# Redesigning a minibinder for an Actinomycetes sugar-phosphatase

The target is a sugar-phosphatase from Actinomycetes.

Target sequence: MMGSSPMSQSVEMSAAAVLFDLDGVLVFSSASVHRSWTAWAHSHGIDPVAVLAAASGTRSVDTIRQVAPHLDAEAEATRLEAGQALDTSDVTAGPGAAALLESLAQHEWAIVTSGSEPLARARLRAAGLPEPKVFVTAEQVSAGKPDPAGYLLAAGLLGAPPQRCVVIEDAAAGIAAGRSAGMRVIGLGGGESEHLAEADVVAGACADLEVLREPGRGLIIRTTEGDV

Starting binder: MKKYRYKVPLHVFEGNSTYKDSVIFDTDNEELTEEDLKEILKKVAKKYNLPEEDADFEIYPDAGGYEYVSVASGQYFIFIKVKEIEKIEE

Folding the sequences together gives this model.
Amino acid sequence: MMGSSPMSQSVEMSAAAVLFDLDGVLVFSSASVHRSWTAWAHSHGIDPVAVLAAASGTRSVDTIRQVAPHLDAEAEATRLEAGQALDTSDVTAGPGAAALLESLAQHEWAIVTSGSEPLARARLRAAGLPEPKVFVTAEQVSAGKPDPAGYLLAAGLLGAPPQRCVVIEDAAAGIAAGRSAGMRVIGLGGGESEHLAEADVVAGACADLEVLREPGRGLIIRTTEGDV
Amino acid sequence: MKKYRYKVPLHVFEGNSTYKDSVIFDTDNEELTEEDLKEILKKVAKKYNLPEEDADFEIYPDAGGYEYVSVASGQYFIFIKVKEIEKIEE
């Protein structure tokens, strides 16, 4: 019995529902987001590097309160996101997002986004993705990610207990939100793992996830992770 | 052949990852021009395999010069503070 290495294994998770972040998971919008925030920061004489670092995975209003507490954060966030909603030319579906969503029934998934409702709908449309029945947006929570409120609201609306939900996220704030909600979290990232350290499982993109069904047992989410 | 060499620090945003990198840029201009900044951004785009036709290049002026330049494509946003660019050879 010599020379055997452990076999690589896919990771499987049973779930009643899948809760998706939007940006960085189902849609790629980074160019539009960074362009918008850099112009905003420049117009206010604020370091764009600091603003972009603060903006990851959080609501625009929360970012503005953090980096520019002297401004009317609600007004600035509304204007900023209205502009972003008009700038969708570079928005694309994340790899495998459409196929993954097609494999789920309407009651089996939700979107929980830090974006406003008009912005989130514009991005879904630009990416050619279906709208969810359960759509939790920035306006529907008093505290944004990393607060678990959005994920808990989505789980409640789907009728799924938190421990039966799987969150799919790409940002540290959203991973923290899902974990604080008592949910399992799949972190998506292209070759970066530090901000994903708190996720239960890491995969590259939606394309690396597949939904399996076992009669009477709900969903099985399987990753195509490489060797561990 | 080129008279001046610059080290160009990069602030890289790749999805939600942030890190620093740099490129070297050579020019005959003693002061970096707008065209030099555009060429720097093209060099950065090439380094990160960002097709030029799909990359968004932005230049942000200030009083009497340029404060920032950036290139964005896909999940990459790469940001350069012009004041951080350093001449490293004469």

Every structure and binding outcome here is a computer prediction, not a measurement.

## E14→H + N16→S + P61→A + K81→L

In the starting binder, E14 has no lasting contact, while N16 hydrogen-bonds to the target's S56 and D170 and rests against A171 and H195. The binder's P61 makes a backbone hydrogen bond to target H42, and K81 forms a salt bridge with target D47 and touches V49.

From what the model says, these changes likely have little effect on binding, so the starting design remains the incumbent, the best so far. S16 holds only the backbone of target D170, H14 and A61 find no partner, and L81 grazes target P48 and V49. The binder also shifts position, though the contacts don't explain why the losses cost so little.

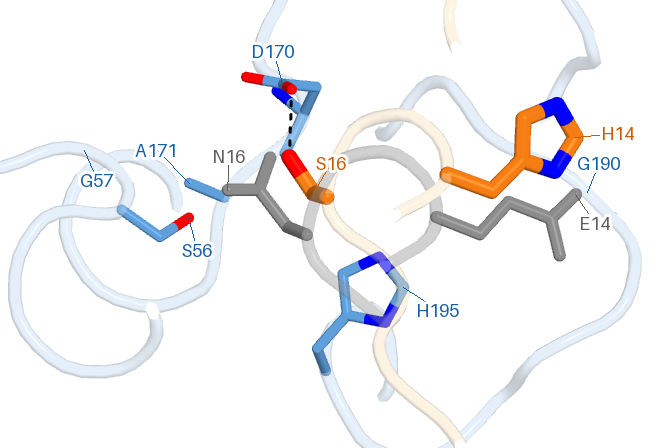
N16→S and E14→H with target S56, D170, A171 and H195; old side chains are gray, new ones orange and target residues blue. Only one of the repeated predictions is pictured each time, with dashes for its possible hydrogen bonds; the description keeps to bonds found in a majority of the models.

## E67→I + K81→F

The binder's E67 only brushes target H42, and K81 pairs with target D47.

Relative to the incumbent, this mutant is predicted to be a far poorer binder and is dropped. The model cannot place it reliably, leaving no contacts to interpret. The previous mutant gave up the same salt bridge harmlessly, so the ring's bulk or the change at 67 may matter more.

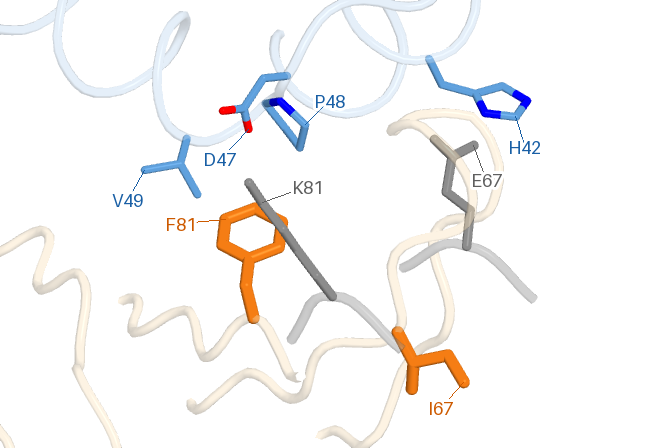
K81→F and E67→I with target H42, D47, P48 and V49.

## F13→L

The binder's F13 lies against target V49 and L52, a nonpolar patch on a helix.

The F13→L variant is expected to lose affinity, and phenylalanine stays. Leucine keeps target L52 and picks up H34 but lets go of V49. The broader ring probably covers this patch better.

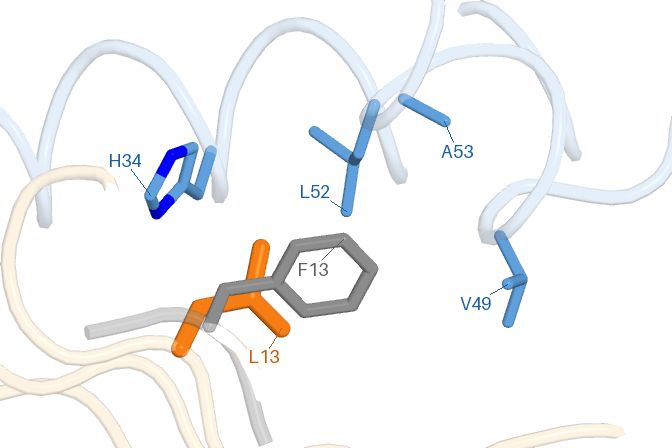
F13→L with target H34, V49, L52 and A53.

## A72→S + Q75→E

The binder's A72 sits against target A31, and Q75, in a nearby loop, leans on target F28.

Engineered into the incumbent, the pair tightens predicted binding, and both changes carry forward. S72 hydrogen-bonds to target R35, which the binder's F77 now also touches. E75 has no stable partner, and the binder's D56 comes near the like-charged target D90. A small hydroxyl accepting a bond from arginine is a plausible source of the gain, but neither change is tested alone.

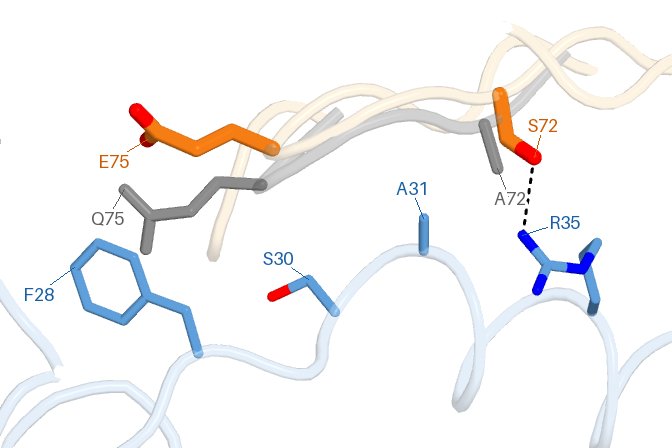
Q75→E and A72→S with target F28, S30, A31 and R35.

## F79→I

The binder's F79 spans target T38, P48 and V49.

For this mutant, computed binding is enhanced, making it the new incumbent. Isoleucine touches only target P48, and binder D56 is no longer close to target D90. A smaller side chain may let the binder's sheet settle more comfortably, so touching more residues need not mean fitting better.

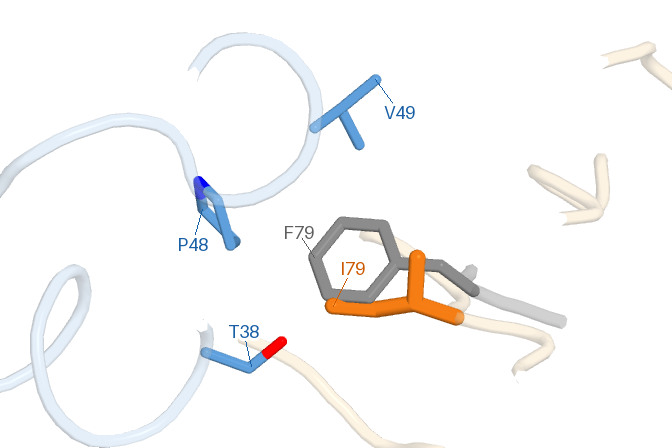
F79→I with target T38, P48 and V49.

## E58→H

The binder's E58 rests against target R35.

The model suggests that E58→H diminishes binding, so it is discarded. Histidine makes no lasting contact. The binder's Y60 also loses target A39 and its E67 loses a hydrogen bond to target H42, although F13 gains target H34. Glutamate's negative charge likely suits the neighboring arginine better.

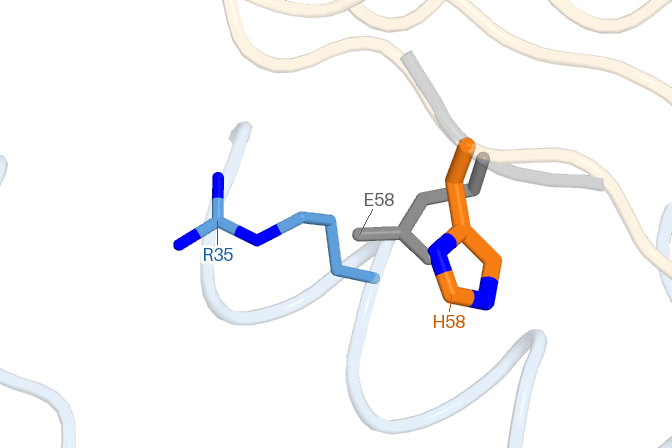
E58→H with target R35.

## Y68→D + I79→V

The binder's Y68 lies against target H42 and P48, and I79 also touches P48.

Compared with the incumbent, this mutant is a much weaker binder in the model, and neither change is kept. D68 hydrogen-bonds to target H42, V79 moves to target V49, and binder P61 loses its backbone bond to H42. Neither new residue covers P48, and a polar bond may be poor payment for that nonpolar contact.

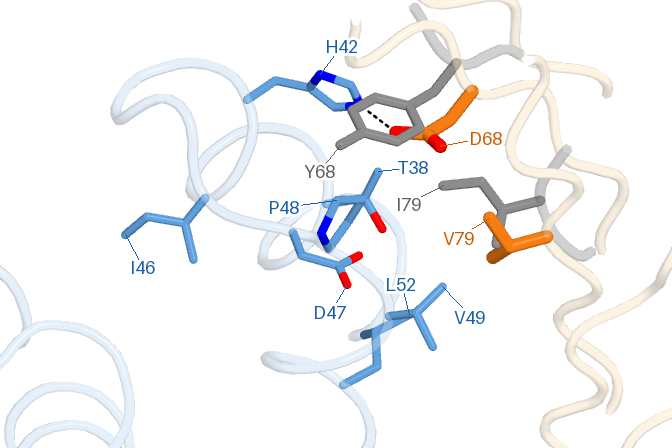
Y68→D and I79→V with target T38, H42, P48 and V49.

## P61→V + S72→G

The binder's P61 bonds to target H42 through its backbone, and S72 bonds to target R35.

This variant should keep about the same affinity, and the incumbent stands. V61 retains the backbone bond, while G72 loses R35 and just skims target A31. New contacts from binder F77 to target A31 and binder I79 to target V49 may compensate. The serine's bond appears dispensable here.

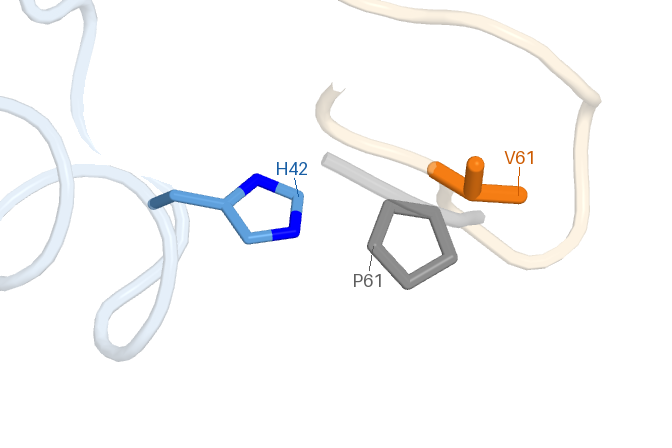
P61→V with target H42.

## Y60→N

The binder's Y60 stretches along a target helix, over T38, A39 and H42.

Introducing Y60→N loosens modelled binding, so tyrosine stays. Asparagine has no steady contact, and the binder's P61 and E67 both lose their hydrogen bonds to target H42. The ring probably supplies contact surface while holding those neighbors in position.

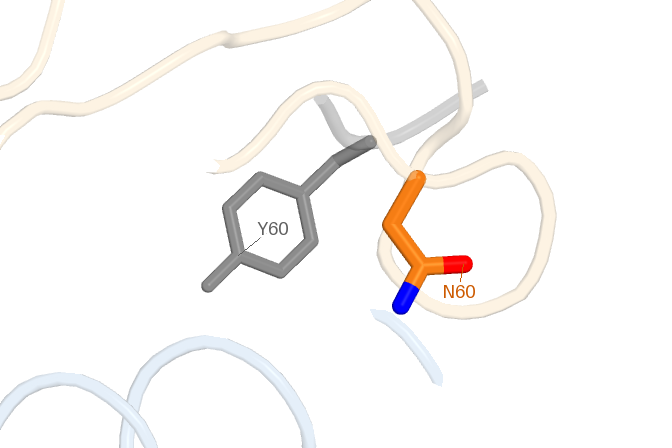
Y60→N, with the old binder laid onto the new pose and no target residue close enough to draw.

## N16→H + D56→W + E75→A + I79→F

In the incumbent, N16 hydrogen-bonds to target S56 and D170, and D56 forms a salt bridge with target R35. The binder's E75 now bonds to target S30, and I79 touches target P48.

Predicted binding is sharply diminished, and the set is dropped. H16 still bonds to S56 and D170, but W56 leaves R35 for target S89, A75 loses S30, and F79 again spans target T38, P48 and V49. Restoring phenylalanine undoes an earlier gain and the lost polar contacts may add to the cost, but the blame cannot be divided.

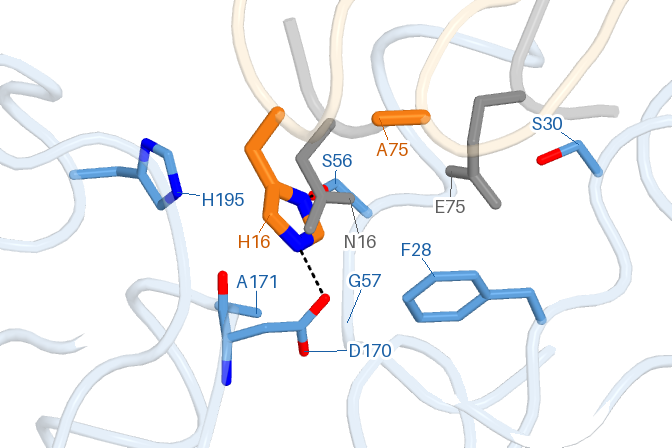
N16→H and E75→A with target S30, S56, D170 and H195.

## P61→I

This change returns to the binder's P61 and its backbone bond to target H42.

According to the model, P61→I likely weakens binding, and proline remains. Isoleucine loses the bond and scarcely reaches H42. Its extra bulk may displace the backbone where valine did not. However, the alanine mutant also lost this bond without an overall penalty, and both earlier substitutions came with other changes.

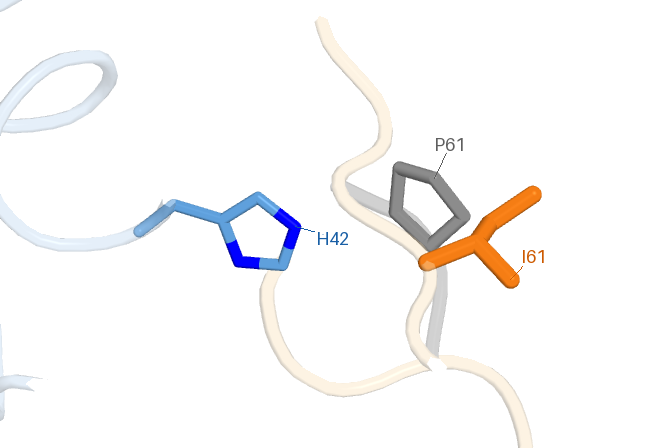
P61→I with target H42.

## H11→Y + N16→S + Y19→F + D56→I

The binder's H11 touches target V49, and N16 bonds to target S56 and D170 beside H195. Binder Y19 has no regular partner, and D56 pairs with target R35.

Together these changes make a better predicted binder than the incumbent, and all carry forward. Y11 stays on V49, S16 bonds to S56 and D170, F19 remains out of contact, and I56 lies against R35 without a salt bridge. Binder F13 gains target H34, and E75 adds bonds to the backbone of target S29 and S30.

Tyrosine may cover the valine better, and isoleucine may suit the nonpolar stem of the arginine. No single change can claim the credit.

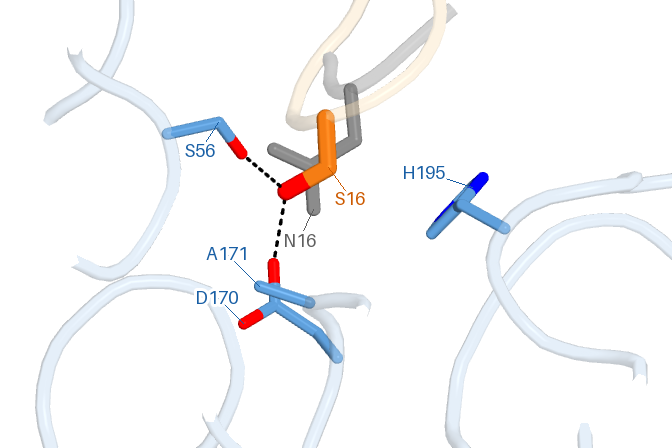
N16→S with target S56, D170, A171 and H195.

## D62→L

The binder's D62 sits in a loop with no lasting target contact.

The D62→L variant is expected to match the incumbent's affinity and is not adopted. Leucine finds no partner either, while binder E67 replaces Y68 in resting against target H42. This position probably lies too far out to matter much.

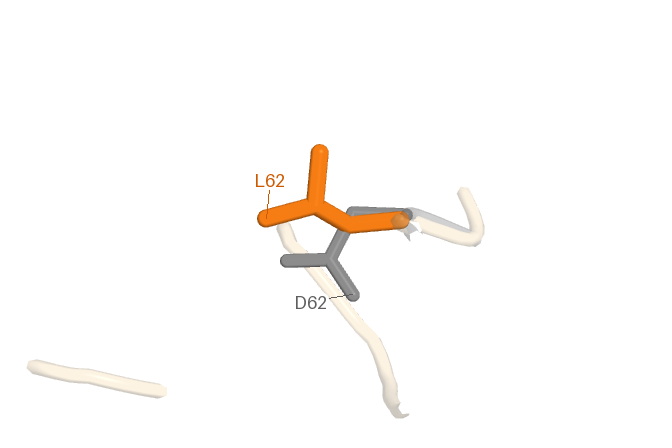
D62→L, with no target residue close enough to draw.

## S16→N + P61→V + E67→L + Y76→W

The binder's S16 bonds to target S56 and D170, P61 and E67 both bond to target H42, and Y76 grazes target A31.

Built into the incumbent, these changes roughly preserve computed binding, and none is kept. N16 regains the target's D170 backbone and H195, V61 and L67 only brush H42, and W76 still grazes A31. Binder F13 loses target V49, and Y68 loses H42. Gains at 16 may offset these losses.

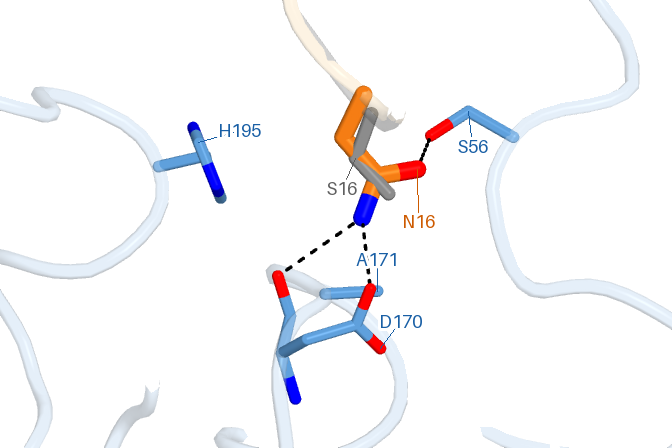
S16→N with target S56, D170, A171 and H195.

## S16→Q

Here the binder's S16, bonded to target S56 and D170, changes alone.

Predicted binding is essentially preserved, so serine stays. Glutamine keeps the bond to S56 and trades the one to D170 for contact with target D170, A171 and H195. The site seems to accommodate polar side chains of different lengths.

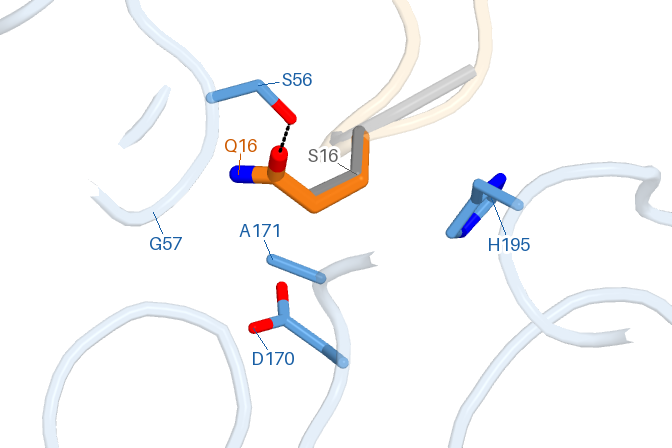
S16→Q with target S56, D170, A171 and H195.

## What the target wants

The best design carries H11→Y + N16→S + Y19→F + D56→I + A72→S + Q75→E + F79→I. It is predicted to bind far better than the start, with a confidently modelled interface.

Final binder: MKKYRYKVPLYVFEGSSTFKDSVIFDTDNEELTEEDLKEILKKVAKKYNLPEEDAIFEIYPDAGGYEYVSVSSGEYFIIIKVKEIEKIEE

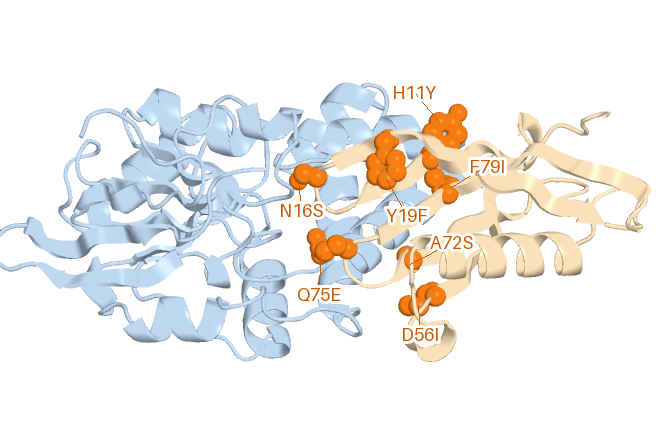
The whole final complex, with the target pale blue, the binder pale orange and side chains that differ from the start as orange spheres.

The predictions favor a largely nonpolar binder sheet laid across the target's helices. Single changes support an aromatic ring at binder position 13 over target V49 and L52, another at 60 along target T38, A39 and H42, and isoleucine rather than phenylalanine at 79 beside target P48. The binder's Y11 on target V49, Y68 on H42 and P48, and F77 on H34, R35, T38 and L52 complete this face, though none is tested alone.

Around target R35, the model prefers glutamate to histidine at binder position 58 and accommodates I56 and S72. Polar binder residues line the edges: serine or an amide at 16 for target S56 and D170, E75 for S29 and S30, P61's backbone and E67 for H42, and K81 for D47. Several of these bonds can go at little predicted cost when other changes accompany the loss.

The predictions argue against shrinking the rings at binder positions 13 and 60, placing isoleucine at 61, combining I67 with F81, or leaving the target's P48 uncovered by pairing D68 with V79.